# A nanobody against a Lactobacillus DUF4160 protein

The surface this nanobody covers on the DUF4160 domain-containing protein from Lactobacillus is mostly helical, with a short strand from near the N-terminus alongside. It presents aromatic and aliphatic side chains mixed with polar and charged ones.

Target sequence: MPKLFMIGAFAIYFWSNESGEPVHVHVAPKRPSSHSVKFWITQDGQVVLANNNLHLSQHEINFLSRYISLQTKYICEKWKEQFGELTFYC

Starting nanobody (VHH, 121 residues): QVQLQESGGGLVQPGGSLRLSCAASGRISSYHLNSWFRQAPGKEREFVAVANSGGDRSFYADSVQGRFTVSRDDAKNTVYLQMNSLKPEDTAVYYCAIQLLGSPDGSEVYWGQGTQVTVSS

Here is the predicted structure of the unmutated complex.
């Protein structure tokens, strides 16, 4: 599974079995986990919260979203390398 | 494998300005993030600002939004933090950091040694 980068102690990643899905990333403490926060990457390079299964505060969600938005081009490049295509939820 | 050196700190009166520099040497990947943190005595290191390598996106801690600006000079491999309207609360050691994207473990972060900023009347 591609781990993309860290934000402090949070891992940012996507699973290797997401073929056919719209572009997104998961966030979990330290390492990839089934219990995570999910963000959609939009077609225009923004970041939208899909779910907050870690119950992070609004402040933490806002910080992660803004930080991830800095690297949406990199995320999309890695997604295309893995799955061969880009589709977007929004 | 990346070395960072901050400069530009000093003593300034409230309302004044300083520009910090962060010069980088070593191998720097095409995708990276440049950030600034600060640490006041007796407090935890706190986030100040971050910018992407393309220079088109950045964001700032709420406490400095509108007063601080990150910029870069790619020819010099240098990132700047322009600090305006300085307040005593901005007194801290300022650290720059670079996070290289695409590293195998995603935790390849390099830190500078820090530069002191003191805002005092």
């Amino acid at each position: 599974m591609p781990k993309l980068f860290m934000i402090g102690a949070f891992a940012i990643y996507f699973w290797s079995n997401e073929s056919g899905e719209p572009v997104h990333v998961h966030v979990a403490p330290k390492r990839p986990s089934s219990h995570s926060v999910k963000f959609w990457i939009t077609q225009d390079g923004q970041v939208v919260l899909a779910n907050n299964n870690l119950h992070l505060s609004q402040h933490e969600i806002n910080f992660l979203s803004r930080y991830i938005s800095l690297q949406t081009k990199y995320i999309c490049e890695k997604w295309k390398e893995q799955f061969g295509e880009l589709t977007f939820y929004c | 494998q990346v070395q960072l050196q901050e400069s530009g700190g000093g003593l300034v009166q409230p309302g004044g300005s300083l520009r910090l520099s962060c010069a980088a040497s070593g191998r720097i990947s095409s995708y990276h993030l440049n950030s600034w943190f600060r640490q006041a005595p007796g407090k935890e290191r706190e986030f100040v600002a971050v910018a992407n390598s393309g220079g088109d996106r950045s964001f700032y801690a709420d406490s400095v939004q509108g007063r601080f600006t990150v910029s870069r000079d790619d020819a010099k491999n240098t990132v700047y933090l322009q600090m305006n309207s300085l307040k005593p609360e901005d007194t801290a050691v300022y650290y720059c950091a670079i996070q290289l994207l695409g590293s195998p473990d995603g935790s390849e972060v390099y830190w500078g040694q820090g530069t002191q900023v003191t805002v005092s009347s």

Numbering is sequential along each chain, with no antibody scheme applied. The helical part of the site includes target F63, R66, Y67, L70, Q71, Y74 and E77, and the strand carries L4, F5 and M6. All structures and effects on binding come from computation, not measurement. Each trial mutates the nanobody and is compared with the parent sequence, the best design up to that point.

## Trial 1: Y31→V, V50→I, D56→E

Y31→V, V50→I and D56→E together are predicted to make the nanobody bind much more weakly. In the parent sequence, Y31 of CDR1 lies against target K73, Y74 and E77. In CDR2, V50 meets target Y67 and L70, while D56 has no stable contact. The variant cannot be placed reliably on the target. Valine may be too short to replace the ring, and isoleucine may crowd position 50.

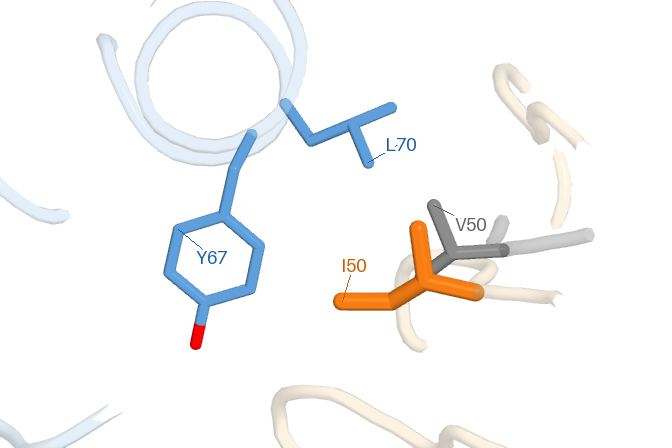
V50→I beside target Y67 and L70, with the old side chain in gray, the new one in orange and target residues in blue. The close-ups each come from a single predicted structure, whose polar contacts are dashed; the text counts only contacts that most of the models share.

## Trial 2: Y31→W, D56→E, R57→W

The combination of Y31→W, D56→E and R57→W is expected to reduce affinity sharply. R57 in CDR2 normally hydrogen-bonds to the backbone of target G45 and S69 and rests against L70. A rigid indole is unlikely to reproduce those bonds, and a second one alters the Y31 contact. With no dependable model of the complex, the effects cannot be separated.

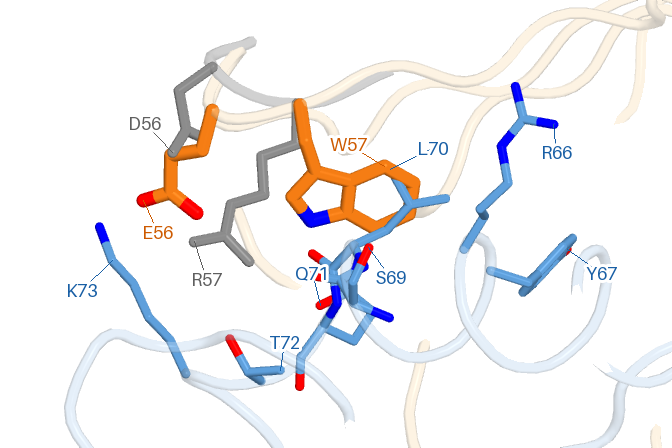
R57→W and D56→E superposed on the parent pose, near target S69, L70 and T72.

## Trial 3: Y31→W, L101→M

With Y31→W and L101→M, the nanobody is predicted to bind far more weakly. L101 in CDR3 sits among target F5, Q71 and Y74, where strand and helix meet. Both mutations keep the general chemistry but change the shape, and the binding mode becomes uncertain. Shape may therefore matter at one or both positions.

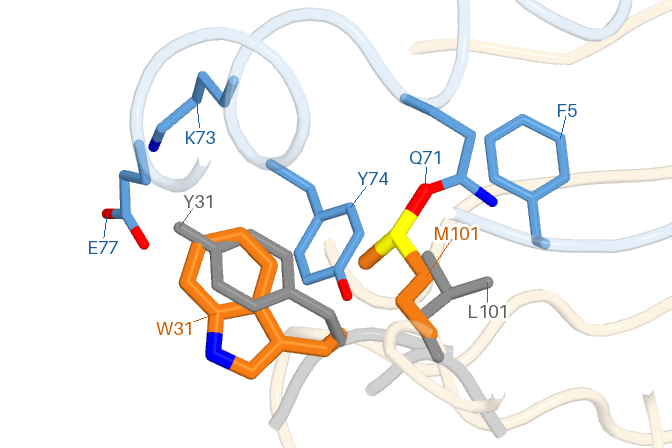
Y31→W and L101→M with target F5, Q71, K73, Y74 and E77.

## Trial 4: L33→M, R57→K

Pairing L33→M with R57→K is expected to enhance affinity greatly. L33 in CDR1 contacts target Y67, L70 and Q71, and the longer methionine keeps these while also reaching F5. K57 retains the L70 contact and the bond to the S69 backbone, and exchanges the bond to target G45 for one to T72. Joining helix to strand through position 33 plausibly helps, though lysine may contribute too. Both mutations enter the parent sequence.

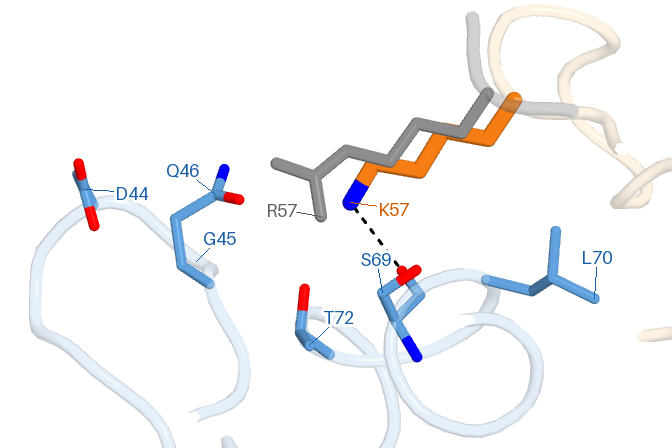
R57→K near target G45, S69, L70 and T72.

## Trial 5: M33→I, S53→L

M33→I with S53→L is predicted to bind much more weakly. The parent's M33 spans target F5, Y67, L70 and Q71, and S53 in CDR2 just grazes Q71. The variant has no trustworthy placement. Isoleucine may lack methionine's reach, while leucine puts nonpolar bulk beside the target's amide.

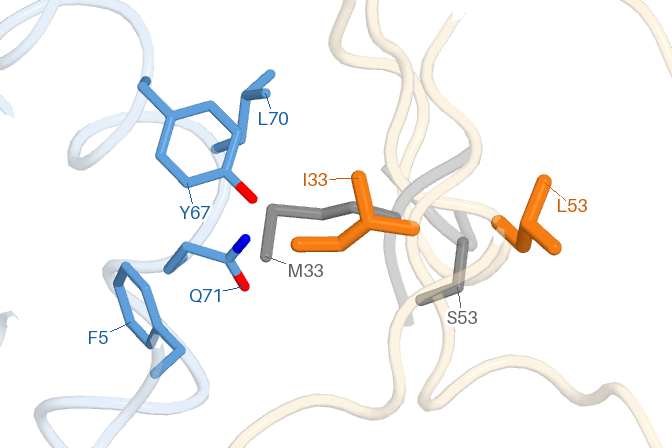
M33→I and S53→L with target F5, Y67, L70 and Q71.

## Trial 6: L101→E, G106→Q

A large reduction in affinity is expected from L101→E and G106→Q. Glutamate puts a charge where leucine lay against target F5, Q71 and Y74, and burying it would probably be costly. Glutamine adds a side chain where G106 of CDR3 skims target K3, L4 and Y74. The modelled complex is too uncertain to show new contacts.

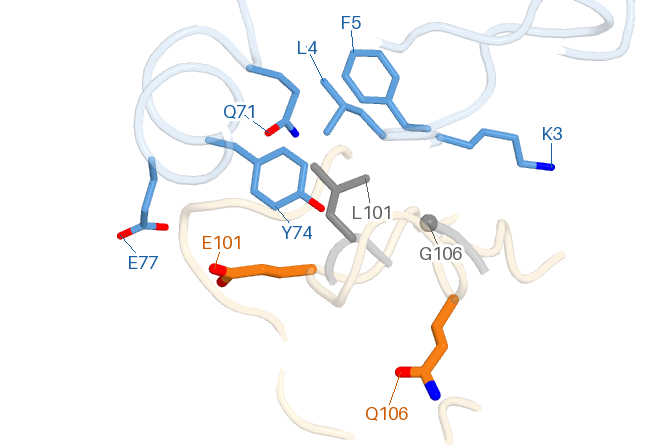
L101→E and G106→Q near target K3, L4, F5, Q71 and Y74.

## Trial 7: M33→L, S58→T

After M33→L and S58→T, the nanobody is predicted to bind far more weakly. Leucine still meets target Y67, L70 and Q71 but no longer F5. In CDR2, T58 only brushes target L70, as serine does. Elsewhere, the backbone bond from nanobody H32 to target Q71 disappears, as does the contact of nanobody F59 with L70. The result fits a role for the F5 contact, although threonine may share the cost.

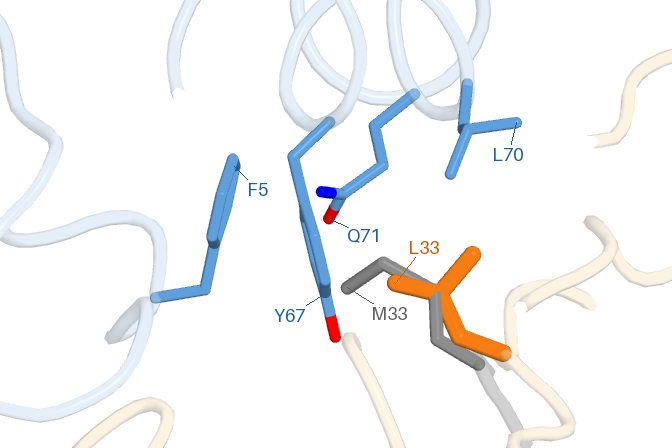
M33→L with target F5, Y67, L70 and Q71.

## Trial 8: S58→T, S107→A

S58→T combined with S107→A is expected to reduce affinity. Position 58 again stays at the margin of target L70. S107 in CDR3 lies against target F5, whereas alanine loses that contact and only grazes K3. This suggests once more that covering F5 is useful, but both this trial and the previous one include T58.

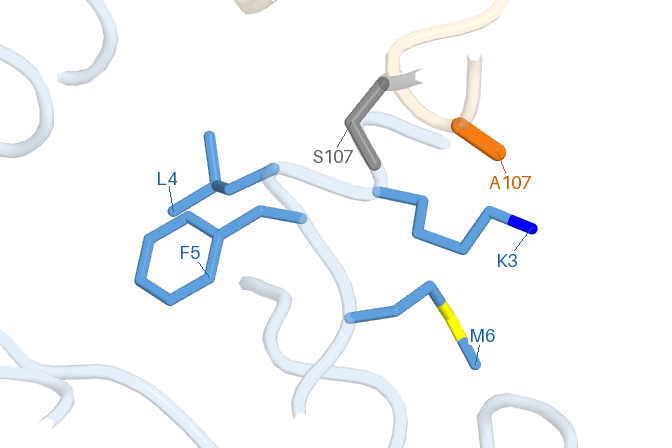
S107→A beside target K3, L4, F5 and M6.

## Trial 9: L101→E, G106→N

The variant carrying L101→E and G106→N is predicted to bind much more weakly. As in trial 6, no reliable complex emerges, so a shorter amide near target K3 and L4 offers no rescue. A carboxylate facing target F5 and Y74 is a likely problem, and losing glycine's flexibility could be another.

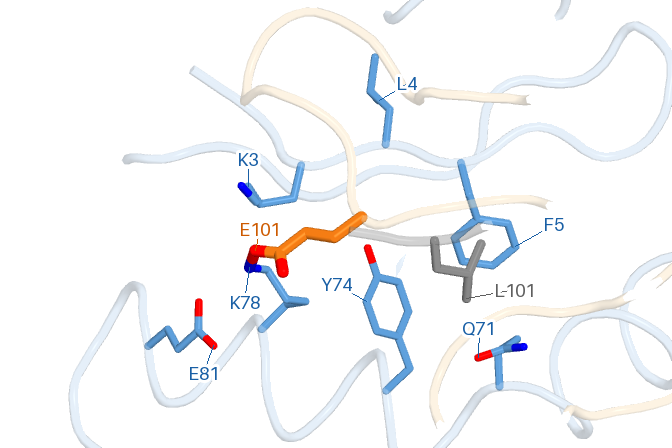
L101→E with target F5, Q71, Y74 and their neighbors.

## Trial 10: N52→L, F59→R

N52→L and F59→R, both in CDR2, are expected to reduce affinity substantially. In the starting design, N52 touches target L70 and hydrogen-bonds to its backbone, which a leucine side chain cannot do. F59 covers target F63, R66, Y67 and L70, so arginine would bring positive charge to a largely nonpolar patch beside R66. These remain inferences, as the variant's position is unresolved.

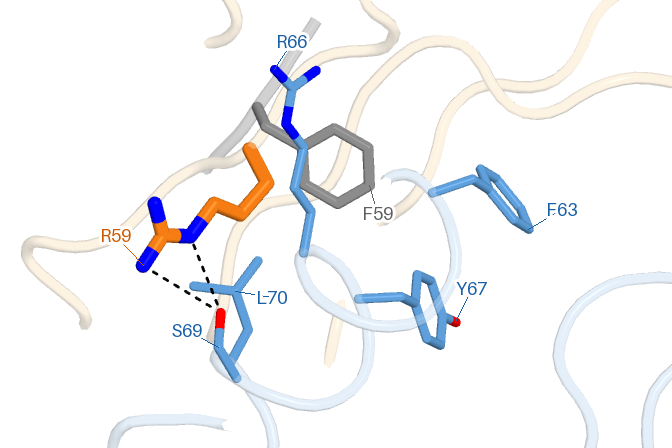
F59→R with target F63, R66, Y67 and L70.

## Trial 11: M33→F, S53→D

With M33→F and S53→D, the nanobody is predicted to bind more tightly. Phenylalanine keeps methionine's contacts with target F5, Y67, L70 and Q71, and its ring may fit better among the aromatic neighbors. Aspartate turns serine's glancing contact with Q71 into a hydrogen bond, a natural pairing of carboxylate and amide. Either could account for the gain, and both are carried forward.

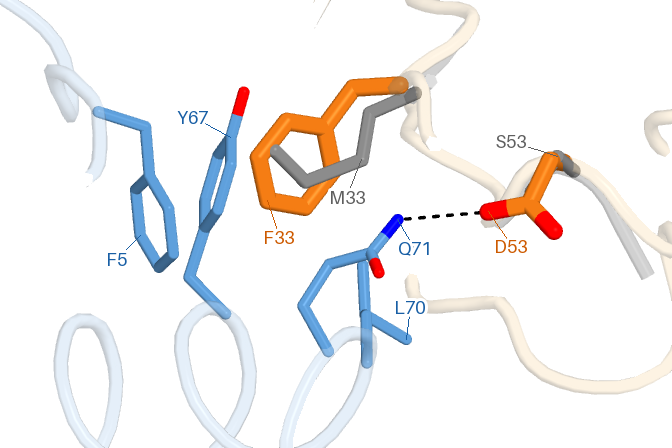
M33→F and S53→D with target F5, Y67, L70 and Q71.

## Trial 12: Y31→W, S107→F

Y31→W plus S107→F is expected to reduce affinity markedly. Y31 contacts target Y74 and E77 in the parent sequence, but tryptophan finds no stable partner. F107 extends serine's F5 contact across target K3, L4 and M6, and nanobody Q99 also meets F5, while F59 loses target L70. Wider coverage of the strand apparently does not offset the losses on the helix, and the larger ring may itself shift the fit.

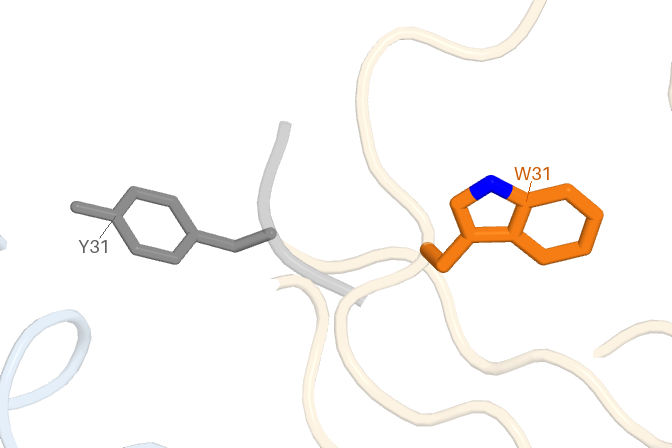
Y31→W with the old nanobody superposed on the new pose, and no target residue near enough to draw.

## Trial 13: F33→I, G106→L

The F33→I, G106→L variant is predicted to bind far more weakly. Isoleucine keeps target Y67 and Q71 but gives up F5 and L70. L106 settles against target K3, where glycine only skims K3 and L4. That peripheral contact seems a poor exchange for a central ring linking helix and strand.

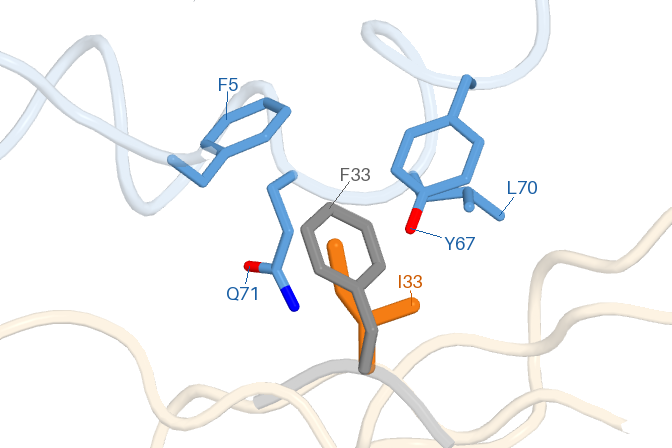
F33→I with target F5, Y67, L70 and Q71.

## Trial 14: L101→Y, S107→G

Introducing L101→Y and S107→G is expected to reduce affinity greatly. Both parent residues touch target F5, and L101 also meets Q71 and Y74. Tyrosine may be too large for that space, while glycine removes a side chain and could loosen CDR3. No convincing binding mode is found to check either idea.

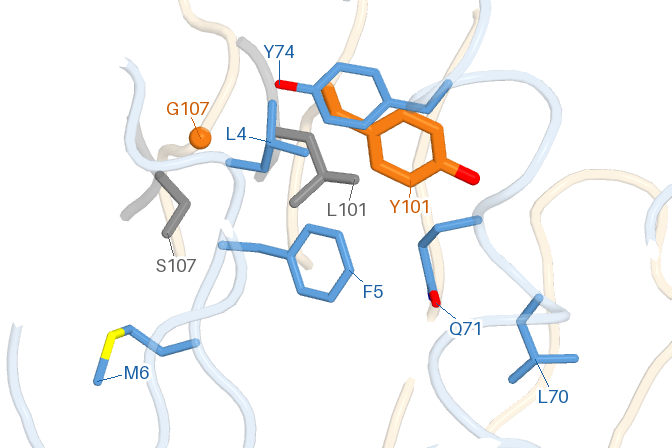
L101→Y and S107→G near target F5, M6, Q71 and Y74.

## Trial 15: Y31→A, F59→E

Together, Y31→A and F59→E give a nanobody predicted to bind much more weakly. Alanine still touches target Y74 but loses E77. E59 lies against target R66 and forms a salt bridge with it, at the expense of F63, Y67 and L70. Framework D62 also gains a hydrogen bond to target H59. The new polar interactions probably cannot repay the buried surface given up by removing both rings.

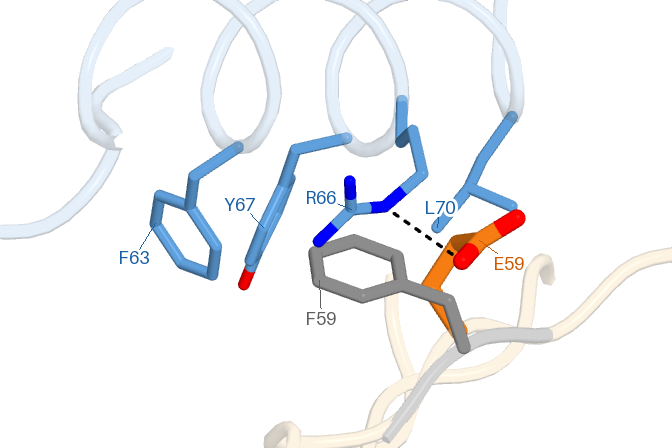
F59→E with target F63, R66, Y67 and L70.

## Trial 16: S29→T, F59→L, S103→T

S29→T, F59→L and S103→T are jointly expected to enhance affinity. Leucine keeps target F63, R66 and Y67 while dropping L70. Position 29 in CDR1 and position 103 in CDR3 have no stable target contact before or after. In this model, nanobody Y31 also hydrogen-bonds to target E77. The contacts do not clearly explain the gain, but they suggest position 59 need not be aromatic. All three mutations join the parent sequence.

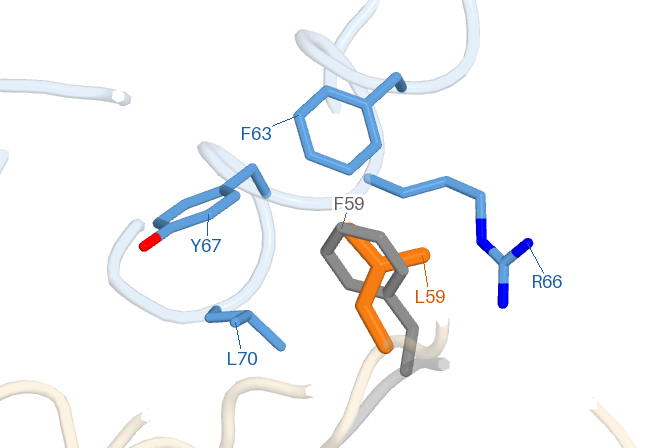
F59→L with target F63, R66, Y67 and L70.

## Trial 17: Y31→F, L101→S

With Y31→F and L101→S, the nanobody is predicted to bind far more weakly. Phenylalanine preserves the ring but lacks the hydroxyl available to bond with target E77. Serine is small and polar, and would probably leave a gap among target F5, Q71 and Y74. The complex cannot be modelled with confidence, so the hydroxyl's own value stays unknown.

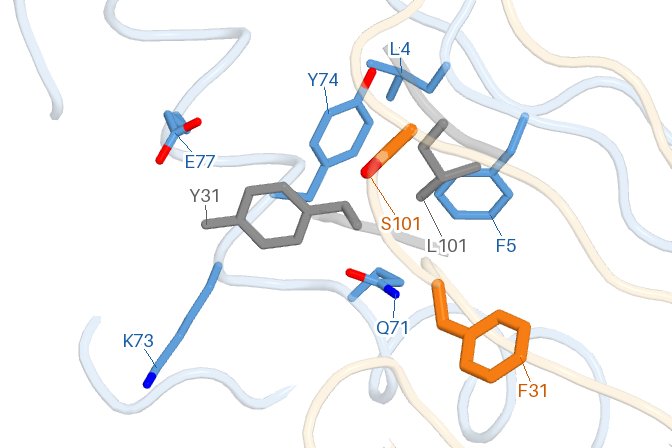
L101→S and Y31→F superposed on the parent pose, near target F5, Q71, Y74 and E77.

## Trial 18: Y31→I, H32→Q, G106→Y

Y31→I, H32→Q and G106→Y are expected to reduce affinity steeply. Isoleucine offers target Y74 and E77 neither a ring nor a hydrogen bond. H32 in CDR1 bonds to target Q71 through its backbone, which glutamine could in principle also do. Tyrosine at 106 adds bulk close to target K3 and L4. The variant has no well-defined placement, leaving the cause open.

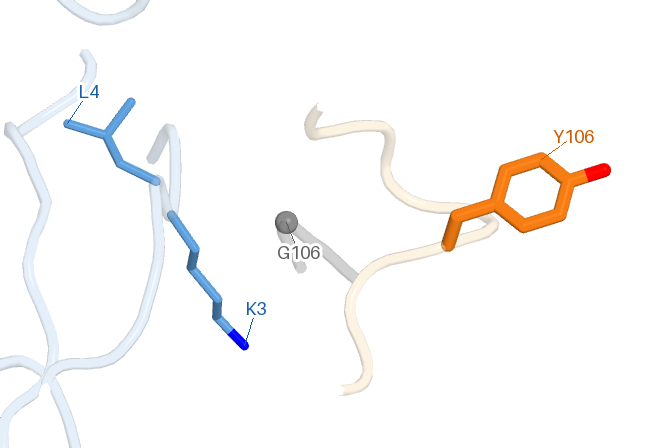
G106→Y superposed on the parent pose, beside target K3 and L4.

## Trial 19: V50→I, D53→N, L59→N

The CDR2 mutations V50→I, D53→N and L59→N yield a variant predicted to bind much more weakly. Isoleucine enlarges the residue facing target Y67 and L70, and N53 removes the charge from the partner of target Q71. N59 is about leucine's size but polar, probably a poor match for target F63 and Y67. Its pose is too uncertain to tell these effects apart.

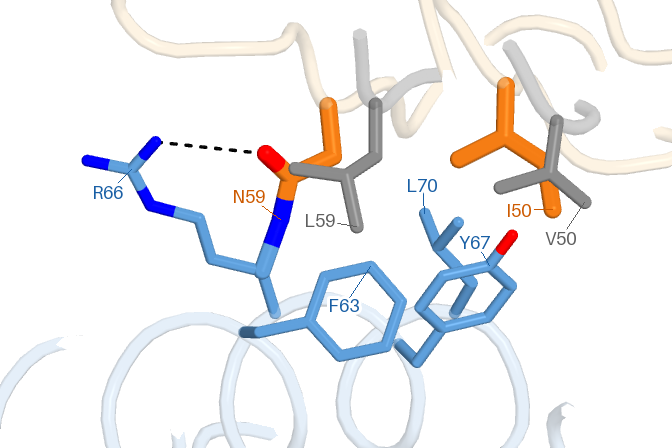
L59→N and V50→I with target F63, R66, Y67 and L70.

## The resulting design

The best design overall comes from trial 16 and carries S29→T, L33→F, S53→D, R57→K, F59→L and S103→T relative to the start. It is predicted to bind far more tightly than the starting nanobody, and its interface is modelled with confidence.

Final sequence: QVQLQESGGGLVQPGGSLRLSCAASGRITSYHFNSWFRQAPGKEREFVAVANDGGDKSLYADSVQGRFTVSRDDAKNTVYLQMNSLKPEDTAVYYCAIQLLGTPDGSEVYWGQGTQVTVSS

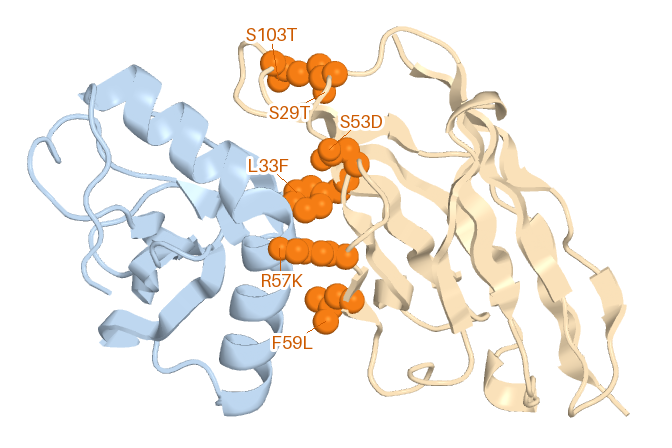
The whole final complex, with the target in pale blue, the nanobody in pale orange and side chains that differ from the start as orange spheres.

## What this target wants from a binder

The predictions favor nonpolar coverage that links the target's helix to its strand, with hydrogen bonds around it. Because mutations always come in groups, preferences at single positions are inferences.

Nanobody position 33 favors a side chain that reaches target F5 as well as Y67, L70 and Q71. Phenylalanine and methionine do so, whereas leucine and isoleucine fall short of F5 wherever their contacts are resolved. Position 59 favors a nonpolar residue, leucine or phenylalanine, over target F63 and Y67. Framework F47 also covers F63, and V50, N52 and K57 lie against L70.

Tyrosine is favored at 31, against target Y74 and E77, and leucine at 101, among F5, Q71 and Y74. Every variant that replaces either is predicted to bind much more weakly. The final model's hydrogen bonds run from nanobody D53 and the H32 backbone to target Q71, Y31 to E77, the G102 backbone to Y74, Q99 to the M6 backbone, and D62 to H59.

The predictions argue against charged or polar residues at 59 and 101, even when a salt bridge to target R66 forms. They also favor keeping V50, S58, G106 and S107, and avoiding extra contact along target K3 and L4 when it comes with losses on the helix.